User: The target is the lysozyme inhibitor LprI-like N-terminal domain-containing protein.

Target sequence: MIRLVAAVALLATPVMAQELQYTDRVTQNCLEGAESYGTKIDCAGASAGQCMDDTPGGSSTVGMGGCLERELAYWDGLLNSHYKAAMAQAKSLDADRPASMKDLPGAATALRDMQRAWIPFRDKACAYEASLWSGGTGQGPAALSCLLQQTAKQALTLEPWG

Starting binder: SEEQIRIIKGQLRRVLAQLDAQIAELEAALPGISPKVQEAVRPVLELIRELKAFIKQAMAENDLEKLHEGSLQYFGLQFKIKKVQRAIAAEQ

Folding the sequences together gives this model.
Amino acid sequence: MIRLVAAVALLATPVMAQELQYTDRVTQNCLEGAESYGTKIDCAGASAGQCMDDTPGGSSTVGMGGCLERELAYWDGLLNSHYKAAMAQAKSLDADRPASMKDLPGAATALRDMQRAWIPFRDKACAYEASLWSGGTGQGPAALSCLLQQTAKQALTLEPWG
Amino acid sequence: SEEQIRIIKGQLRRVLAQLDAQIAELEAALPGISPKVQEAVRPVLELIRELKAFIKQAMAENDLEKLHEGSLQYFGLQFKIKKVQRAIAAEQ
């Protein structure tokens, strides 16, 4: 009677958490094909949605949350980039204002004050929307989806002129 | 828990109305799009119908765990719906 002993070894690799199959490219390609604010807004969520389709377990609470966090980080980066450019333009506008307008609130101050007010508004609005799902498994994805959409809208609103 | 069930059922009634509107919109689009895009849309329509039935059953049972599952499936399904909506728009 012949016995096969497969001594598989051997390096017990540590069990690694599955990595998300995420790329910004899906959203980026969508934005490149869009010409209006409205069609650009429709691109928000495209990379996260593809990540959910491509990632094993991507439709679970954890998988959806991970995919949404990755695209939220993309939009946060874009918002920061657009804010910096919009601030530079605002300062240039303020420096070039005619004397008759020098007593009005400047564009740079208004932009900073708006963004400072918008951040806590977004966070509270999305906490409220998430709370309507009564603490269930959908609450985490609901908060992240809300944050993603709100951040995308703000990033596109602050897109610099020209 | 009974208050939680009441609140989530209120939200899921709005979800059911949105799913009905999404079915109507996608069905209306089918004749005007290519066969390839139709093949992408039809499975999504079936998912919407299945989720609608699941949510209605969960609501009838007052089953909080199934109500939460329906909510999770609703959020995931919206990304699939948006994907096919973008495919439809690209043909126009």

All structures and outcomes here are computed predictions, assessed at the binding interface rather than measured.

What happens when the binder's Gln4, in helix 1, is mutated to Thr?

Reply: Gln4 to Thr underperforms the starting design in silico by a wide margin. Gln4 only grazes the target's Ser134, yet with Thr the binder cannot be placed reliably on the target. So faint a contact does not explain so large a drop. The starting design remains the running best.

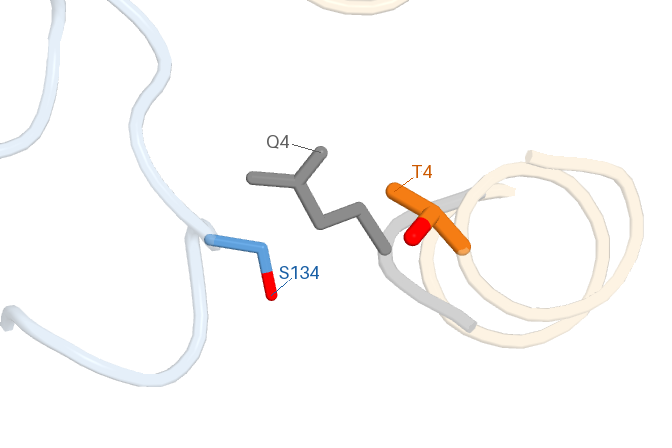
Gln4 to Thr, with the binder's old side chain in gray, its new one in orange and the target's Ser134 in blue. Throughout, dashed lines are the polar contacts of just the one model drawn; some don't hold up in repeat predictions, and the text doesn't count them.

User: What about Arg86 to Tyr, in the binder's helix 3?

Reply: This design also greatly underperforms the running best in silico. Arg86 hydrogen-bonds to the backbone of the target's Asp42 and rests against its Ala46. With Tyr, the binding arrangement is too uncertain to assign contacts. A rigid ring may be unable to reproduce the reach and hydrogen bonding of arginine's long, flexible side chain.

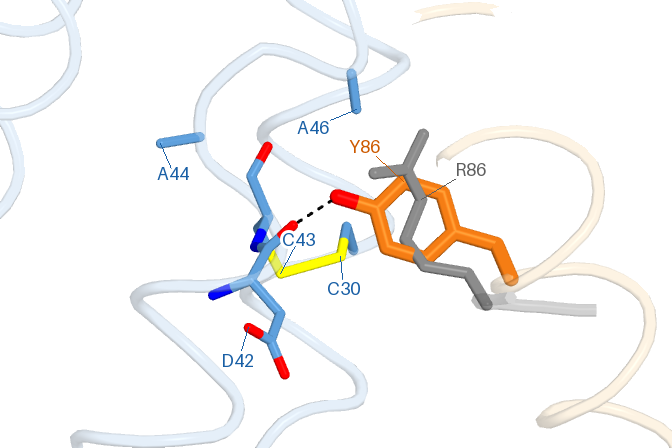
Arg86 to Tyr, with target residues Cys30, Asp42, Cys43, Ala44 and Ala46.

User: How does Lys80 to Glu, in the same helix, fare?

Reply: It underperforms in silico, so the running best stands. Lys80 forms a salt bridge with the target's Asp53, whereas Glu puts a negative charge beside that negative side chain. Trading attraction for repulsion is the likely cost.

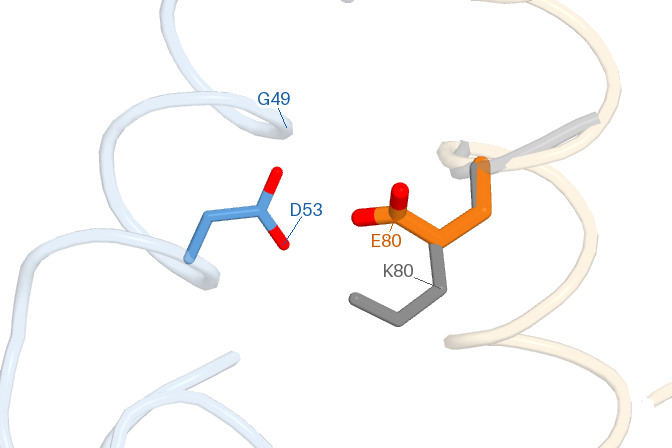
Lys80 to Glu, shown with the target's Gly49 and Asp53.

User: And Arg86 to Asn?

Reply: In silico, it underperforms the running best. The shorter Asn only brushes the target's Asp42, giving up arginine's backbone hydrogen bond there and its packing on Ala46. The binder's Lys82 now packs against Asp42 and forms a salt bridge with it, but that apparently does not make up for the loss.

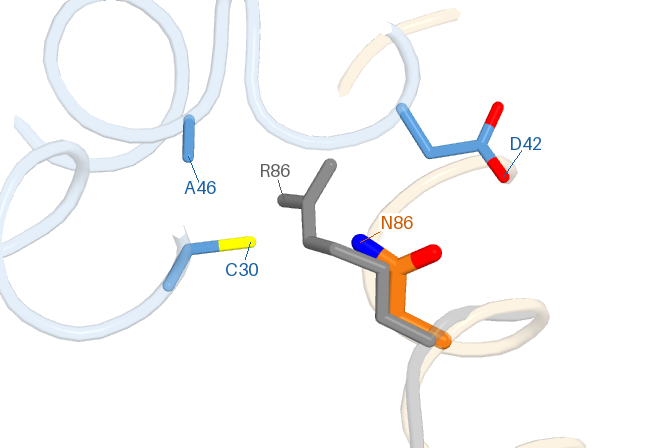
Arg86 to Asn, with Cys30, Asp42 and Ala46 of the target.

User: What does Phe79 to Trp do in helix 3?

Reply: The design underperforms the running best in silico. Both rings lie against the target's Gly45, Gly49, Met52 and Leu68. The binder even adds packing elsewhere, from its Tyr74 to the target's Trp133 and from its Phe75 to the target's Pro141. The contacts therefore do not explain the result, though the larger ring may fit this surface less comfortably.

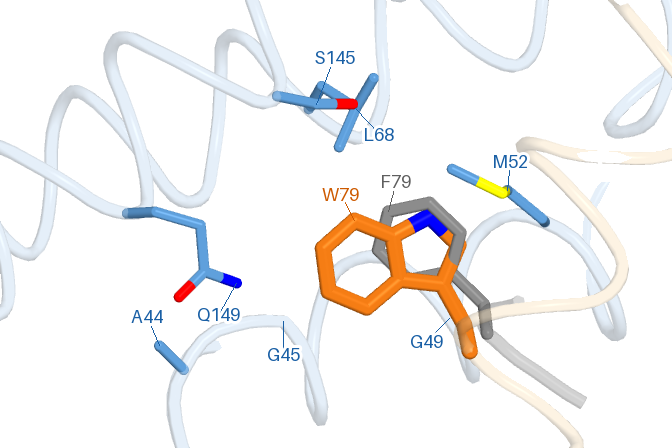
Phe79 to Trp, with target residues including Gly45, Gly49, Met52 and Leu68.

User: How about Lys82 to Glu, a turn further along?

Reply: It underperforms heavily in silico and is not kept. Lys82 barely reaches the target's Gln149, and Glu barely reaches its Ala44, so direct contacts say little. Since Lys82 can pair with the target's Asp42, as in the Asn86 design, one possibility is that a negative charge is unwelcome so near that aspartate.

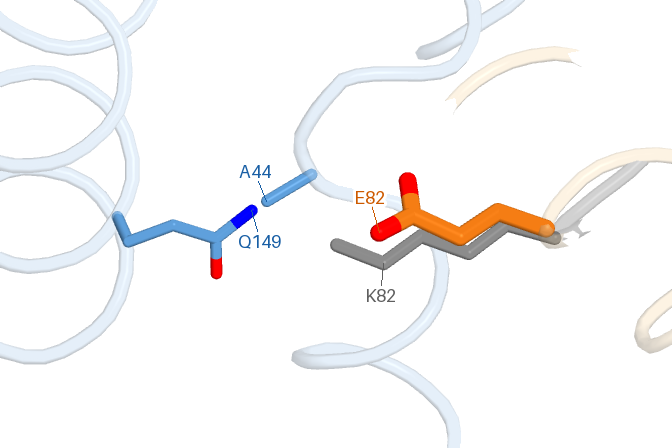
Lys82 to Glu, alongside the target's Ala44 and Gln149.

User: Back in helix 1, what comes of Gln4 to Met?

Reply: This design is about level with the running best in silico, and Gln4 stays. Met skims the target's Ser134 just as Gln does, while the binder's Gln11 loses its packing on the target's Leu132 at no evident cost. Met and Gln are both long and suit helices, which may be why they are tolerated where the short, branched Thr is not.

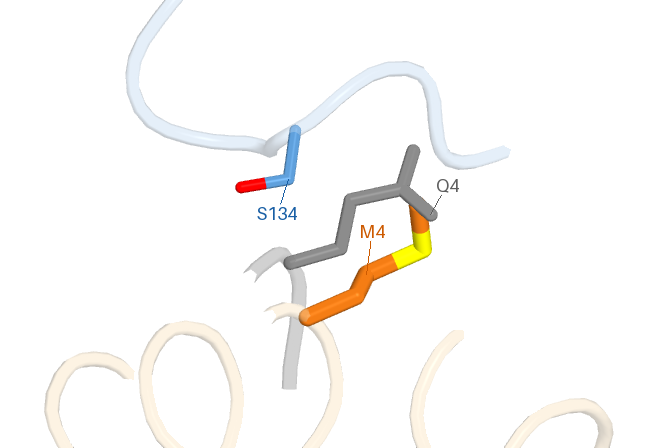
Gln4 to Met, with the target's Ser134.

User: What is the result of Phe75 to Ile, in helix 3?

Reply: It outperforms the running best in silico and takes its place. Phe75 packs against the target's Trp133, Gly138 and Ala142. Ile keeps Gly138 and Ala142 and exchanges Trp133 for Met64 and Pro141. Nearby, the binder's Leu72 gains the target's Gly138 and Pro141, and the binder's Tyr74 meets Trp133, although its Gln11 leaves the target's Leu132. The smaller hydrophobic side chain plausibly lets the helix settle more snugly onto this nonpolar patch.

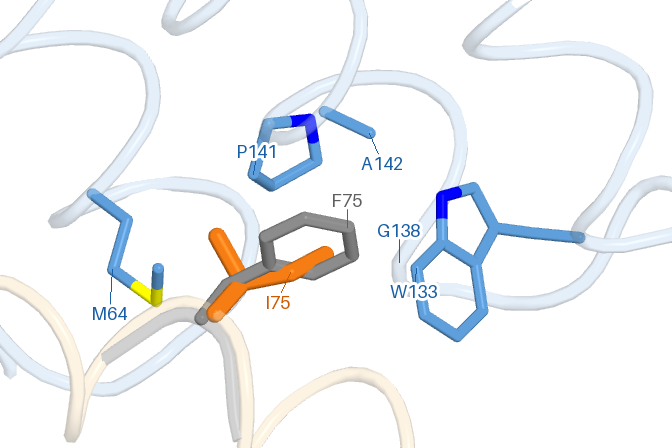
Phe75 to Ile, with target residues Met64, Trp133, Gly138, Pro141 and Ala142.

User: With Ile75 in place, what does Ser71 to Gly do in that helix?

Reply: In silico it outperforms the Ile75 design, so the running best now carries both mutations. Ser71 packs against the target's Trp133, which Gly hardly touches. The gains appear in the binder's helix 1: Gln4 makes a backbone hydrogen bond to the target's Ser134, Ile7 packs against that serine, and Ile8 meets Trp133. Glycine usually costs helix stability, but here removing a side chain may give helix 1 room to approach the target.

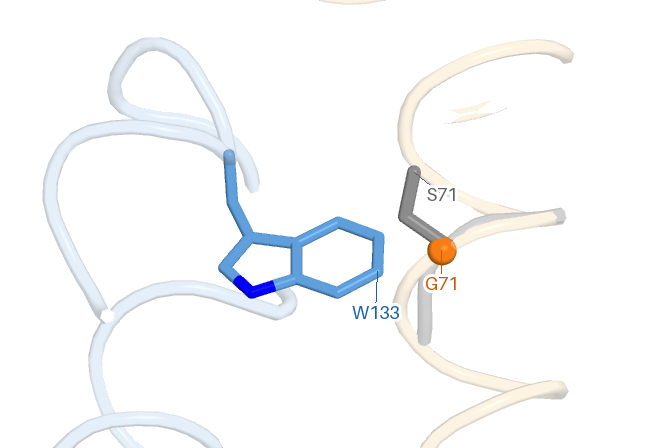
Ser71 to Gly, shown with Trp133 of the target.

User: How does Ile75 to Val compare?

Reply: It roughly matches the running best in silico, and Ile75 is retained. With Gly71 present, Ile75 touches the target's Met64, Trp133, Gly138, Pro141 and Ala142. Val keeps all but Gly138, suggesting that either branched hydrophobic side chain fills the space adequately.

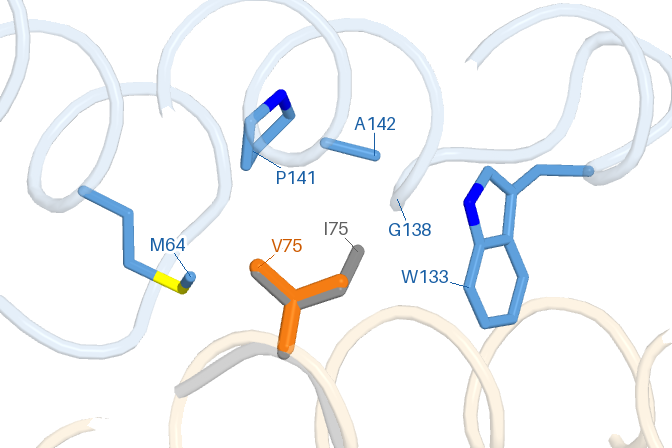
Ile75 to Val, with the target's Met64, Trp133, Gly138, Pro141 and Ala142.

User: And Lys83 to Leu, also in helix 3?

Reply: That design underperforms the running best by a large margin in silico. Lys83 hydrogen-bonds to the target's Gln50, and in the starting design it also forms a salt bridge with Asp53. Leu makes no lasting contact with the target. This polar spot seems to call for a long side chain that can donate a hydrogen bond.

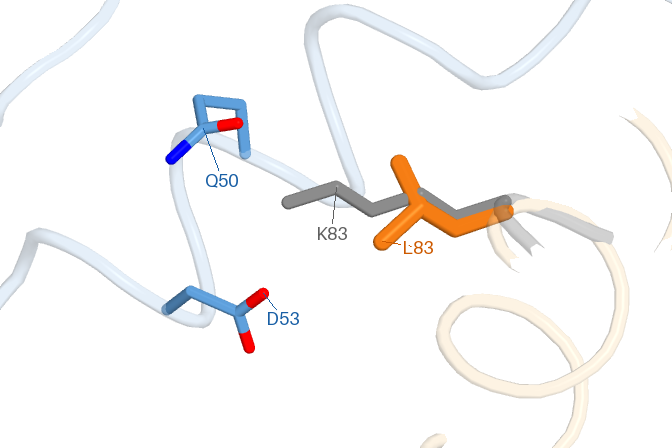
Lys83 to Leu, with target residues Gln50 and Asp53.

User: What happens with Phe79 to Glu?

Reply: In silico, it severely underperforms the running best. Glu still touches the target's Gly45, Gly49 and Met52 but misses Leu68. The binder also loses the hydrogen bond from Gln4 to the target's Ser134 and the packing of Ile75 on the target's Met64. Placing a charge on this nonpolar surface is probably costly, and the disturbance appears to spread.

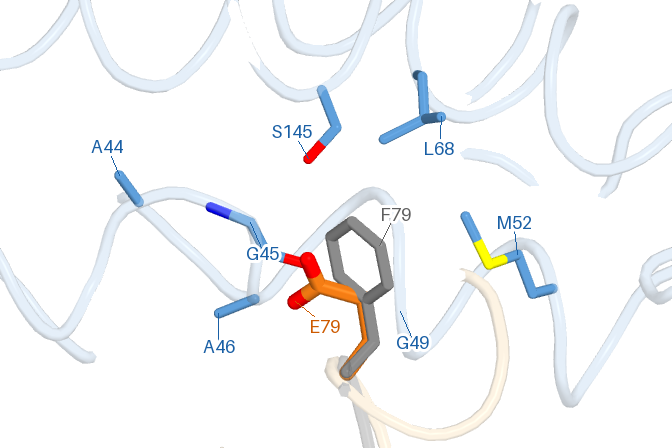
Phe79 to Glu, with target residues including Gly45, Gly49, Met52 and Leu68.

User: How does Arg86 to Thr turn out?

Reply: It underperforms the running best in silico. Thr has no consistent target contact, so the hydrogen bond to the target's Asp42 backbone and the packing on Ala46 disappear. The binder's Ile75 also loses the target's Met64. Its Lys82 again forms a salt bridge with Asp42 without rescuing the design. Together, Tyr, Asn and Thr suggest that both the length and the tip of arginine matter.

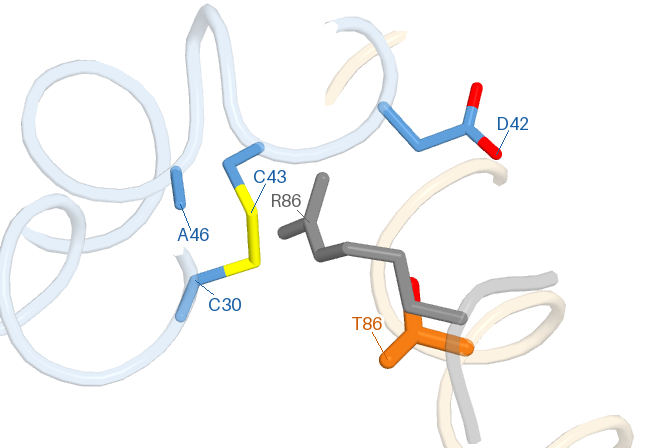
Arg86 to Thr, with the target's Cys30, Asp42, Cys43 and Ala46.

User: What about Phe79 to Met?

Reply: The design greatly underperforms the running best in silico. Like Glu, Met keeps the target's Gly45, Gly49 and Met52 but loses Leu68, so being hydrophobic seems insufficient. Glycines leave a flat patch on a helix that suits an aromatic ring. Given that Trp also falls short, Phe may have the size and shape to cover that patch and reach Leu68 without crowding.

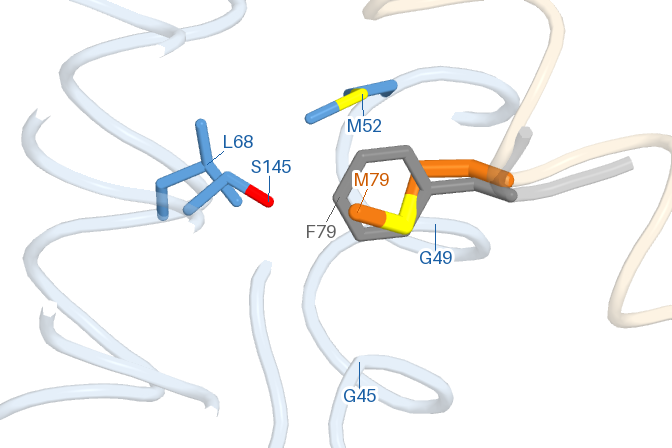
Phe79 to Met, with Gly45, Gly49, Met52, Leu68 and Ser145 of the target.

User: In helix 1, what does Ile7 to Thr do?

Reply: It performs about the same as the running best in silico and is not carried forward. Ile7 rests on the target's Ser134, and Thr keeps that contact while adding Leu132. The position seems to accept a small polar side chain as readily as a hydrophobic one, and the added contact brings no clear benefit.

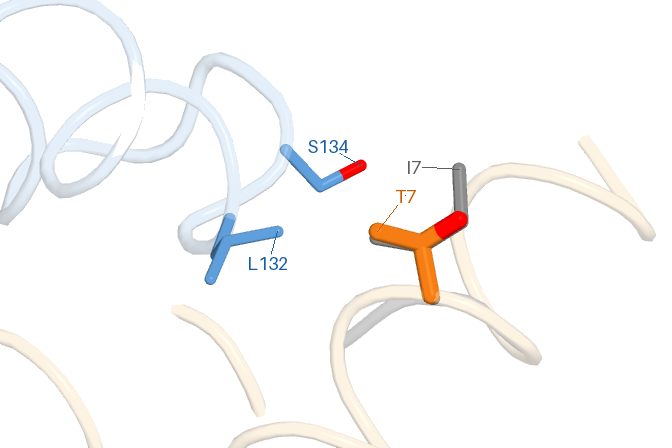
Ile7 to Thr, shown with the target's Leu132 and Ser134.

User: And Lys80 to Arg?

Reply: The outcome in silico is essentially unchanged, so the running best keeps Lys80. Both side chains form the salt bridge with the target's Asp53. Set beside the Glu result, this suggests that positive charge matters more than which residue supplies it.

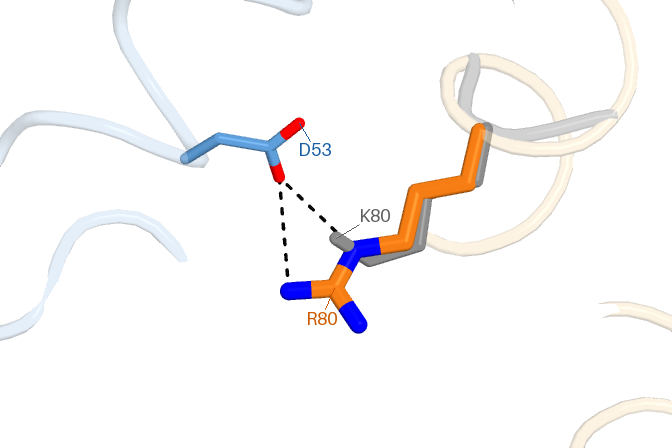
Lys80 to Arg, with Asp53 of the target.

User: How does His68 to Tyr, in helix 3, fare?

Reply: It is on a par with the running best in silico, and His68 stays. His lies against Gly136 in a target loop. Tyr keeps that contact, packs against the target's Ser134 and hydrogen-bonds to its backbone. One ring can apparently stand in for the other, although the extra contacts yield no clear advantage.

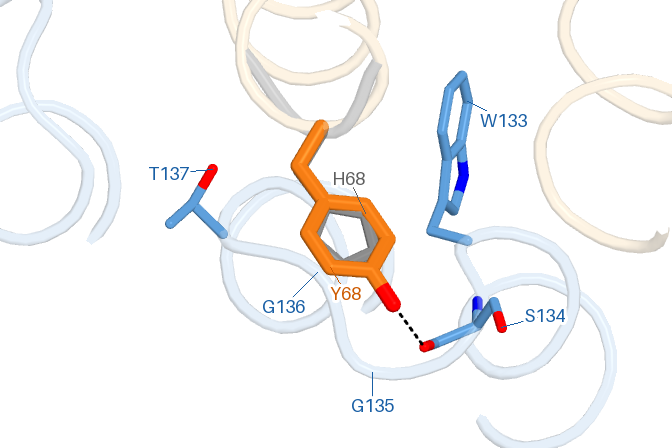
His68 to Tyr, with target residues Trp133 through Thr137.

User: What comes of His68 to Met?

Reply: This design underperforms the running best in silico. Met still touches the target's Gly136, but the binder's Gln4 loses its backbone hydrogen bond to the target's Ser134, and its Ile8 leaves the target's Trp133. A flat ring, whether His or Tyr, may help hold this part of the interface together in a way that flexible Met does not.

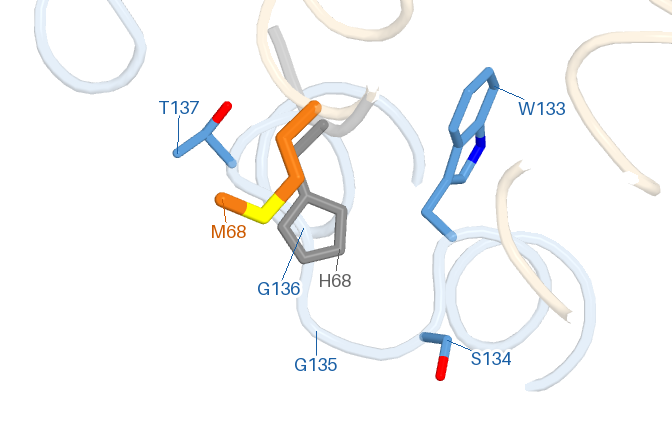
His68 to Met, with the target's Trp133 through Thr137.

User: Which design is best overall?

Reply: The design combining Phe75 to Ile and Ser71 to Gly. It far outperforms the starting design in silico, and its interface is predicted with confidence.

Its sequence is: SEEQIRIIKGQLRRVLAQLDAQIAELEAALPGISPKVQEAVRPVLELIRELKAFIKQAMAENDLEKLHEGGLQYIGLQFKIKKVQRAIAAEQ

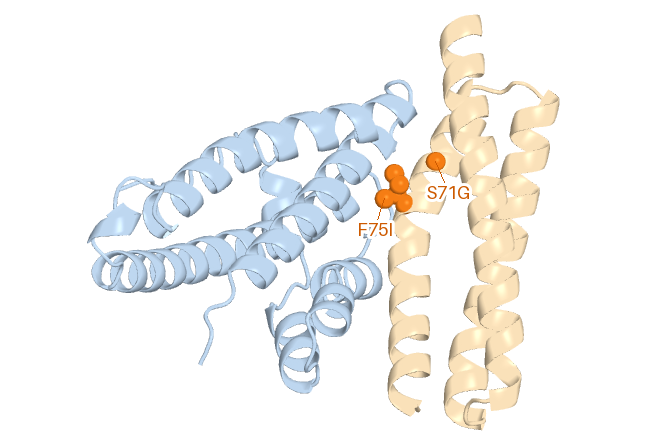
The whole final complex, with the target in pale blue, the binder in pale orange and the changes from Ser71 to Gly and Phe75 to Ile as orange spheres.

User: What does this target want from a binder?

Reply: The predictions favor a closely fitted hydrophobic center on the binder's helix 3. Position 79 prefers Phe, spanning the target's Gly45, Gly49, Met52 and Leu68. Position 75 suits a compact, branched side chain, Ile or Val, which joins the binder's Leu72 against the target's Met64 and Pro141. Gly is favored over Ser at 71, probably because it lets helix 1 close in on the target's Trp133 and Ser134, and position 68 suits a ring, His or Tyr.

Further along helix 3, the predictions favor long, positive side chains: Lys or Arg at 80 for the target's Asp53, Lys at 83 for its Gln50, and Arg at 86 for its Asp42 backbone and Ala46.

They disfavor Glu at binder positions 79, 80 and 82, Trp or Met at 79, Leu at 83, Met at 68, and Tyr, Asn or Thr at 86. Even lightly engaged positions deserve care: Thr is tolerated at 7, but at 4 it carries a large predicted cost.